Designing a minibinder against a Pseudonocardiaceae colicin/pyocin immunity protein

The target was a colicin immunity protein / pyocin immunity protein from Pseudonocardiaceae, possibly a single domain of it.

Target sequence: MEKLNREQMIALVERLMRPGFPEGEDAAAEDALVRSTGNPHVLDLIFHPEEGKEDLTAEEIVDEALTYRPFAL

Starting binder sequence: SDYFIYAKKRVKEDGGERNVLYVDKFEREDGEYRMKSHVFEIDENGNVLGLIKKRTRKFKDEESYENYYEMLKRYYRRYGSVPPVNVEELDLDD

Predicted complex (target, then binder):
């Protein structure tokens, strides 16, 4: 799965946060989010949010993940 | 009470990696629905190096609680074998 745009990422996070996501397809969706955001923490924002961030919307999660700046140092 | 016990690599804010062990206890009592989580740092062999944090997440209703439980269960199935950890030796404050 190639890099997703912002709207595609939001829709995908919304689906991941709902019960009934197709079993066996969730790994690819999660990998696509990591690749598309460049943020290794994005799955933790969804599944293990820090205190005070448990109620973020999918849009807020994606926007926070996109503020991560991986440096090539 | 049900526990999810998973180990995974987690990237630190400085870009380094560490191995973490999640111990997530799902509780329901007197109409309240909670998940209590302990996060430990472990070495590559599963030896507990220390407690990183603990937290409690409260849910509005049973539906929210069960949805999160099933979502997290699906997520944790992907992380393979947990290193041999004796849960009875962990300091799990209630």
């Amino acid at each position: 799965m190639e890099k997703l745009n912002r709207e595609q990422m939001i829709a995908l996070v919304e689906r991941l946060m709902r019960p009934g996501f197709p079993e066996g397809e969730d790994a690819a969706a999660e990998d696509a989010l990591v690749r598309s955001t460049g943020n290794p923490h994005v799955l933790d924002l969804i599944f293990h949010p820090e205190e005070g961030k448990e109620d973020l919307t999918a849009e807020e999660i994606v926007d926070e993940a996109l503020t991560y700046r991986p440096f090539a140092l | 009470s049900d526990y999810f016990i998973y180990a995974k690599k987690r990237v630190k804010e400085d870009g380094g990696e560490r191995n973490v062990l999640y111990v997530d206890k799902f509780e329901r009592e007197d109409g309240e629905y909670r998940m209590k989580s302990h996060v430990f740092e472990i070495d590559e062999n599963g030896n507990v190096l220390g407690l990183i944090k603990k937290r409690t997440r409260k849910f509005k209703d049973e539906e929210s609680y069960e949805n999160y439980y099933e979502m997290l269960k699906r997520y944790y199935r992907r992380y393979g074998s947990v290193p041999p950890v004796n849960v009875e030796e962990l300091d799990l404050d209630d």

All structures and outcomes here were computed, and none was measured.

The first trial applied Met71Ile to the binder's helix, and predicted contact with the target strengthened greatly. Methionine had rested against the target's Met17 and Phe47. Isoleucine kept both and also reached Arg18 and Pro19 in the adjoining loop, so its compact, branched shape probably suited this largely nonpolar patch better. This design became the current lead.

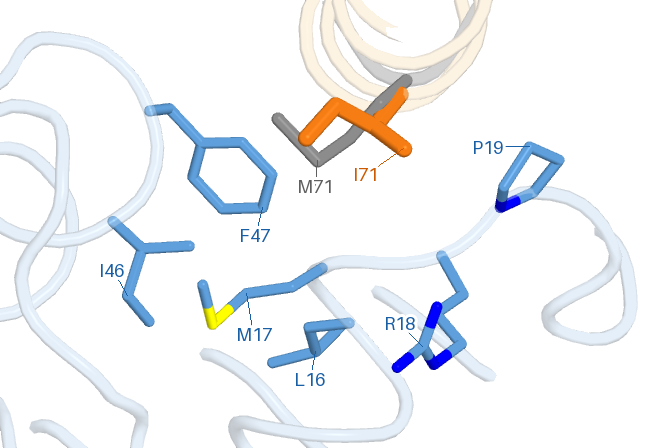
Met71Ile near the target's Met17, Arg18, Pro19 and Phe47, with the old side chain gray, the new one orange and target residues blue. Here and below, any dashes link polar atoms that lie close in one sampled model; only those that persist from model to model count as bonds in the text.

Ile71Leu left the binder's modelled hold on the target far looser, and it was dropped. Where isoleucine had spanned the target's Met17, Arg18, Pro19 and Phe47, the variant had no reliable placement. The two side chains are isomers that branch at different carbons, which suggested that shape mattered here beyond hydrophobicity.

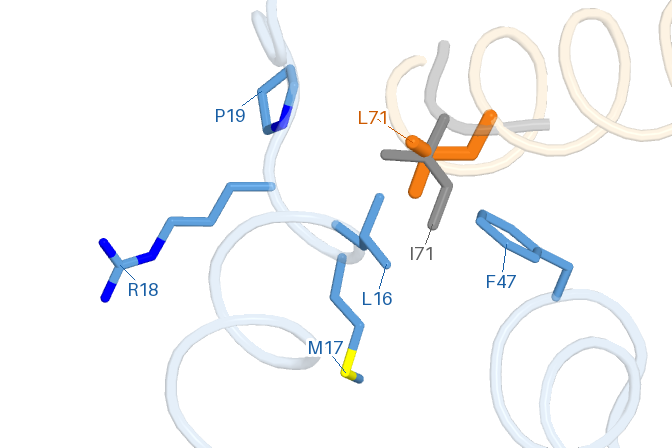
Ile71Leu beside the target's Met17, Arg18, Pro19 and Phe47.

Under Arg10Gln/Glu70Leu, the predicted interface became stronger, and both mutations entered the current lead. On the binder's first strand, position 10 gave up a salt bridge to the target's Asp44. In the helix, leucine replaced glutamate against the target's Pro19, while binder Leu72 gained contact with target Phe47. A nonpolar neighbor plausibly suited the proline ring, but neither mutation was tested alone.

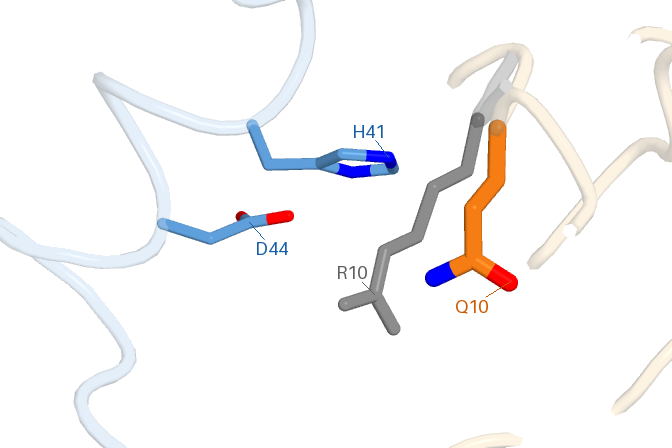
Arg10Gln with the target's His41 and Asp44.

Tyr6Phe, also on the first strand, probably did little to alter predicted affinity, and the current lead stood. Tyrosine had touched the target's His48 and hydrogen-bonded to it. Phenylalanine, lacking the hydroxyl, made no lasting contact, so that bond appeared dispensable.

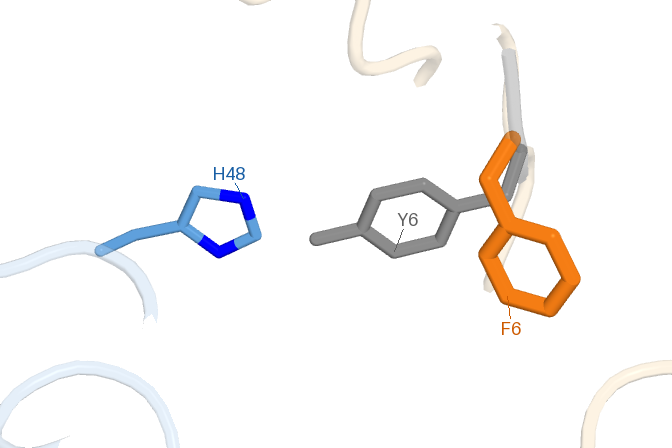
Tyr6Phe next to the target's His48.

Tyr75Leu yielded a far looser binder in the prediction and was discarded. From the binder's helix, the tyrosine had covered the target's Glu30, Leu43 and Phe47, whereas leucine reached only Phe47. Binder Arg55 gained a hydrogen bond to the target's His48 backbone, but binder Tyr6, Arg74 and Arg78 lost links to target His48, Leu16 and Asp31, respectively. The site seemed to need the breadth of an aromatic ring.

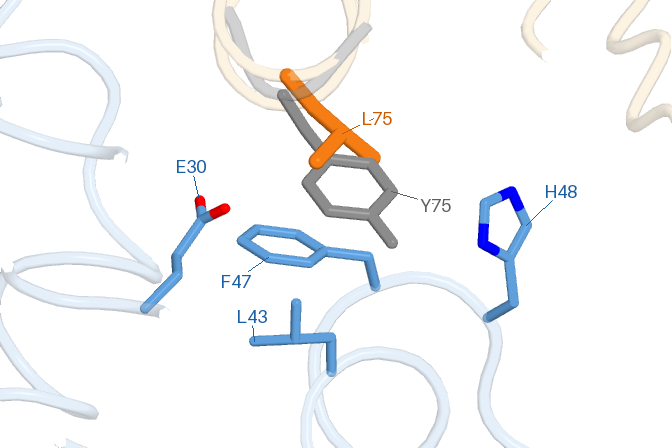
Tyr75Leu among the target's Glu30, Leu43, Phe47 and His48.

When Lys8Arg/Ile71Leu/Tyr75Leu/Val82Leu was applied, modelled binding weakened sharply, and none of it was kept. Arginine preserved the salt bridge to the target's Asp44, and binder loop position 82 stayed out of contact. However, Leu71 missed the target's Arg18 and Pro19, and Leu75 missed its Glu30 and Leu43. Each of those leucines had fared badly alone, making them the likely culprits.

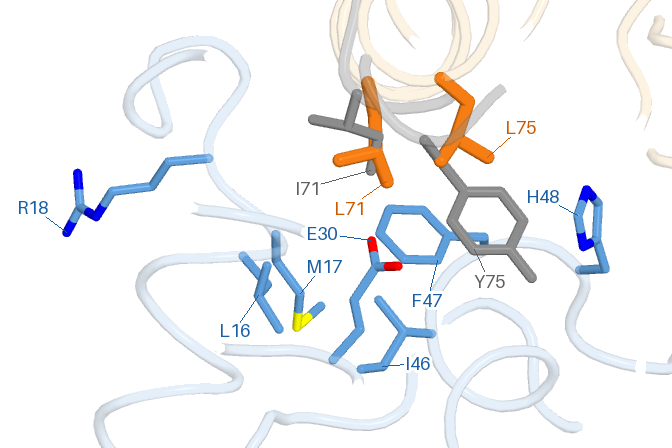
Ile71Leu and Tyr75Leu facing the target's Met17, Arg18, Glu30 and Phe47.

Lys8His/Leu70Val/Arg77Met/Tyr79Met left the predicted hold much looser than the current lead's and was set aside. Histidine only grazed the target's Asp44, and Met77 could not replace arginine's salt bridge to target Glu23. Valine still met the target's Pro19, and binder position 79 made no steady contact either way. Removing positive charges opposite an acidic surface may have been the cost, though no single mutation could be blamed.

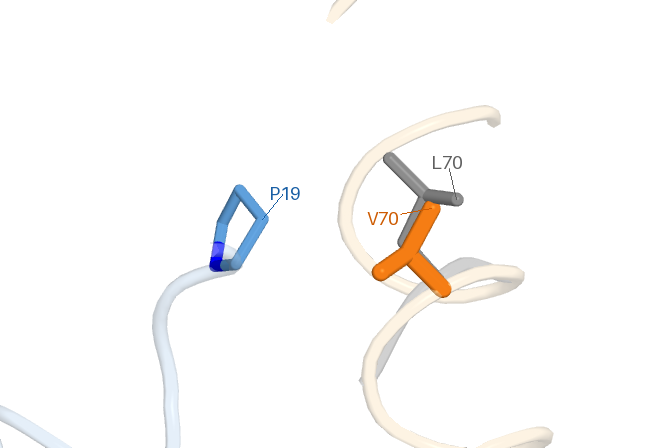
Leu70Val alongside the target's Pro19.

Under Arg55Leu, on the binder's fourth strand, the computed interface became neither appreciably stronger nor weaker, so the current lead stayed. Arginine's hydrogen bond to the backbone of the target's Pro49 gave way to a leucine contact with target Glu51. Either the exchange was about even or this position contributed little.

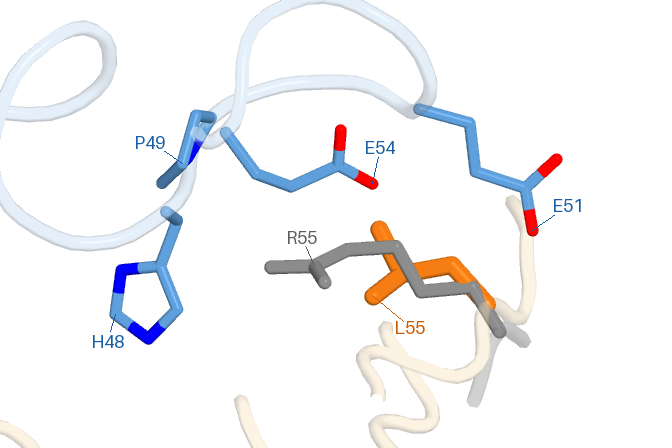
Arg55Leu near the target's His48, Pro49, Glu51 and Glu54.

According to the model, Lys8Met/Val11Pro/Ile42Val/Tyr68Gln probably lowered affinity a great deal, and it went no further. Methionine lost the salt bridge to the target's Asp44, and proline scarcely reached target Pro40, which valine had leaned against. Gln68 retained tyrosine's hydrogen bond to the target's Phe47 backbone, and binder position 42 remained out of contact. Lost charge or a proline-distorted strand could each have contributed.

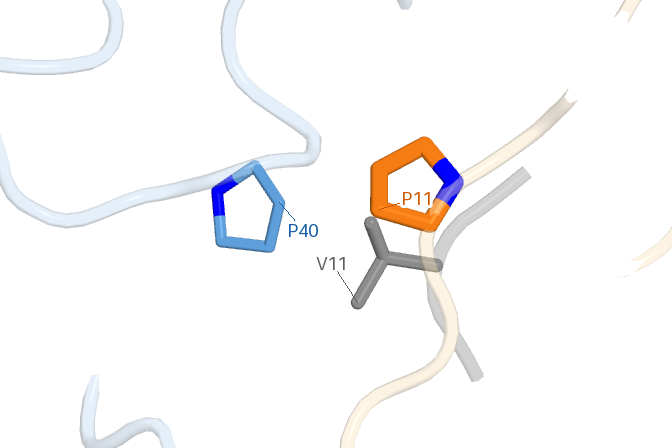
Val11Pro by the target's Pro40, with the old binder laid onto the new pose.

Asn67Asp/Tyr75Lys, both in the helix, yielded a looser predicted binder and was not retained. Aspartate still touched the target's Pro19 but, lacking asparagine's amide donor, lost the hydrogen bond to its Met17 backbone. Lysine formed a salt bridge with target Glu30 and kept Phe47 but let go of Leu43, while binder Arg78 switched from target Asp31 to Asp26. The new charge pairs apparently did not cover the combined losses.

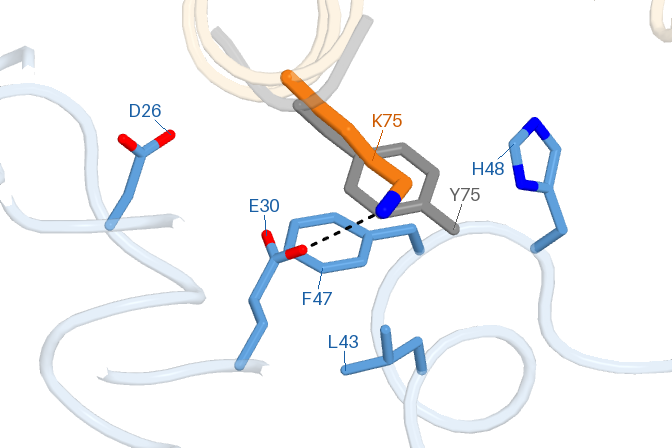
Tyr75Lys with the target's Asp26, Glu30, Leu43 and Phe47.

When Arg74Glu/Tyr75Gly was applied, predicted contact weakened drastically, and the variant was dropped. The model could not settle on a bound arrangement. Binder Arg74 had hydrogen-bonded to the backbone of the target's Leu16 and Arg18 and lain against its Leu16, Phe21 and Asp26. Glutamate could not donate those bonds and might have repelled Asp26, while glycine removed the tyrosine ring and may have destabilized the helix.

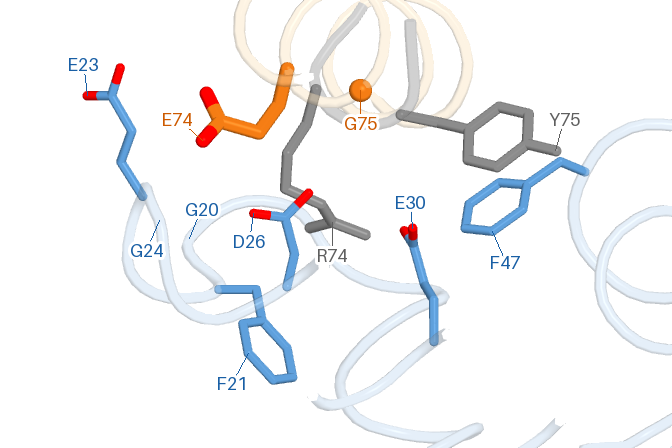
Arg74Glu and Tyr75Gly near the target's Phe21, Asp26, Glu30 and Phe47, with the variant laid onto the earlier design's pose.

Tyr68Val/Arg77Ala left the modelled hold far looser, and the current lead was unchanged. Valine lost the hydrogen bond to the target's Phe47 backbone, and alanine lost the salt bridge to its Glu23. Both short, nonpolar replacements fell out of steady contact, so their shares of the decline could not be separated.

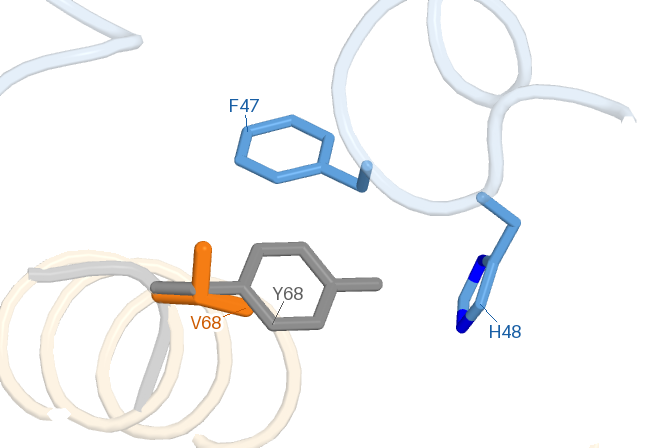
Tyr68Val beside the target's Phe47 and His48.

Under Arg57Tyr/Asn67Gln, the predicted interface became much weaker, and the pair was discarded. On the binder's fourth strand, Arg57 had lain along the target's Glu54 and hydrogen-bonded to its backbone, while Asn67 had engaged the target's Met17 and Pro19. Both polar contacts may have depended on precise reach, but the variant's placement was too uncertain to tell.

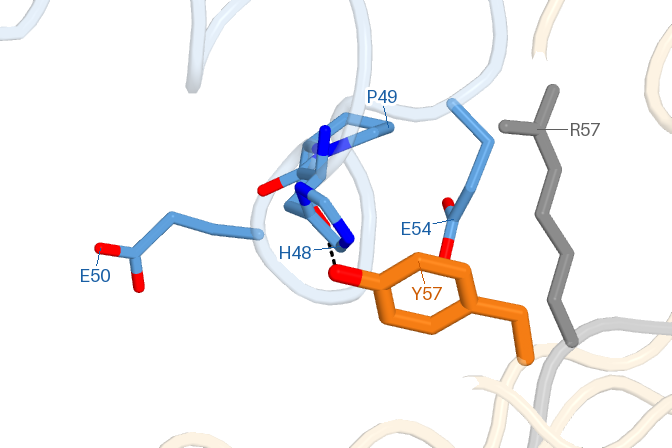
Arg57Tyr near the target's Pro49, Glu50 and Glu54.

Arg57Val probably cut affinity steeply, according to the model, and was also left behind. No dependable complex emerged. This mutation came alone, so it showed that position 57 mattered, presumably because a long, positive hydrogen-bond donor suited the target's acidic loop around Glu54.

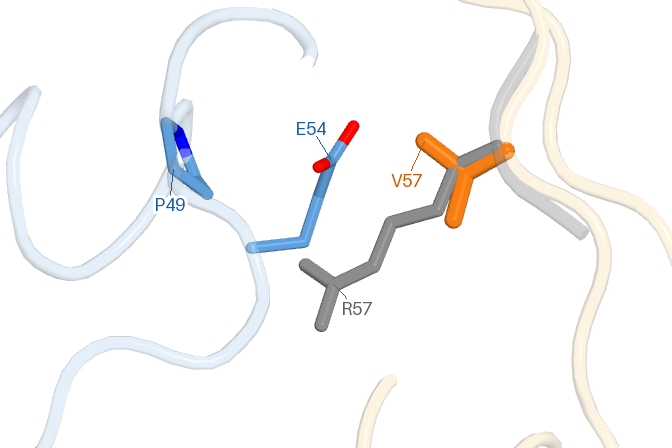
Arg57Val by the target's Pro49 and Glu54, with the variant laid onto the earlier design's pose.

Tyr75Arg yielded a binder expected to be looser than the current lead, which stayed in place. Like lysine, arginine paired with the target's Glu30 and touched Phe47 but missed Leu43, and binder Arg78 again traded target Asp31 for Asp26. The decline was milder than with leucine, suggesting that a salt bridge partly compensated for the missing ring.

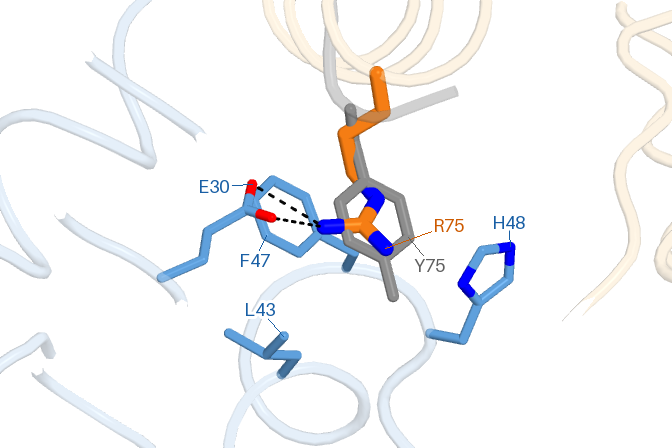
Tyr75Arg among the target's Glu30, Leu43, Phe47 and His48.

When Arg74His/Arg77Val was applied, computed binding weakened severely, and neither mutation was kept. The binder had no trustworthy position on the target. Histidine was probably too short to reproduce arginine's bonds to the target's Leu16 and Arg18 backbone, and valine had no charge to offer target Glu23, though either change might have dominated.

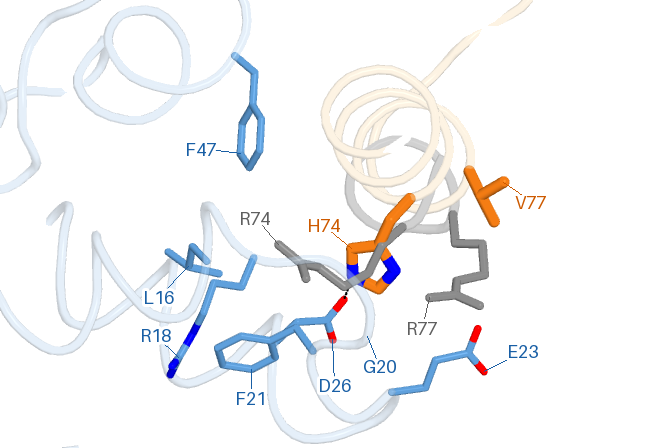
Arg74His and Arg77Val facing the target's Leu16, Arg18, Phe21, Glu23 and Asp26.

Tyr3His/Lys8Arg/Lys9Pro/Thr56Lys left the predicted hold tighter, and this variant became the current lead. Arg8 maintained the salt bridge to the target's Asp44, while binder positions 3 and 9 made no steady contact before or after. Lys56, on the fourth strand, added a backbone hydrogen bond with target Glu51, and binder Tyr68 gained contact with target Phe47 beyond its existing hydrogen bond. Those additions may explain the gain, but no mutation could be credited individually.

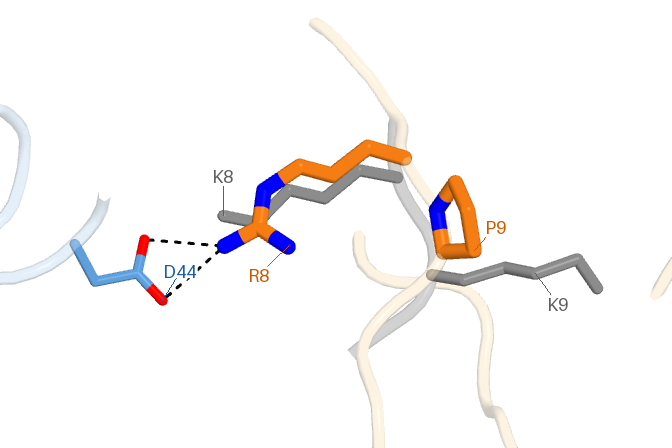
Lys8Arg and Lys9Pro with the target's Asp44.

That design was the best overall, with a confidently modelled interface and far better predicted binding than the start. It carried Tyr3His/Lys8Arg/Lys9Pro/Arg10Gln/Thr56Lys/Glu70Leu/Met71Ile.

Final binder sequence: SDHFIYARPQVKEDGGERNVLYVDKFEREDGEYRMKSHVFEIDENGNVLGLIKKRKRKFKDEESYENYYLILKRYYRRYGSVPPVNVEELDLDD

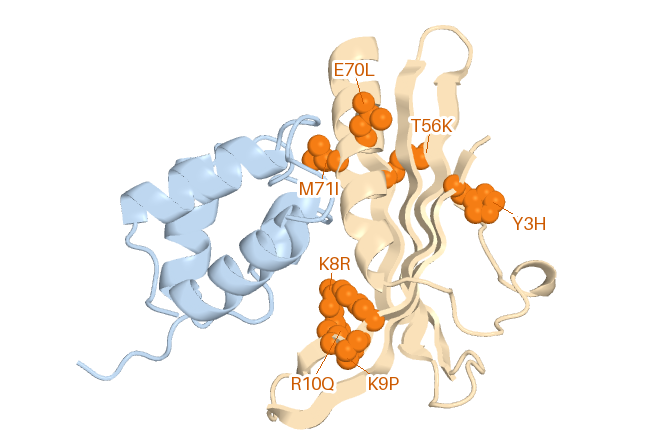
The whole final complex, with the target pale blue, the binder pale orange and side chains that differ from the start as orange spheres.

The predictions favored a binder whose helix fitted closely over the target's Met17, Pro19, Leu43 and Phe47. The clearest preferences, each backed by single mutations, were isoleucine at binder position 71, tyrosine at 75 and arginine at 57, opposite the target's Glu54. Leucine at 70 came with a gain, while the Tyr6 hydroxyl and the Arg55 side chain appeared optional.

Around that core, evidence from combined mutations favored hydrogen-bond donors at binder positions 67, 68 and 74 (asparagine, tyrosine and arginine) for the target's exposed backbone. It also favored positive side chains at 8 and 77 for the target's Asp44 and Glu23, and binder Lys53 and Arg78 supplied further salt bridges in the final model. The changes to avoid were leucine at 71, giving up the ring at 75 even for a salt bridge, and replacing the arginines at 57, 74 or 77 with uncharged or acidic residues.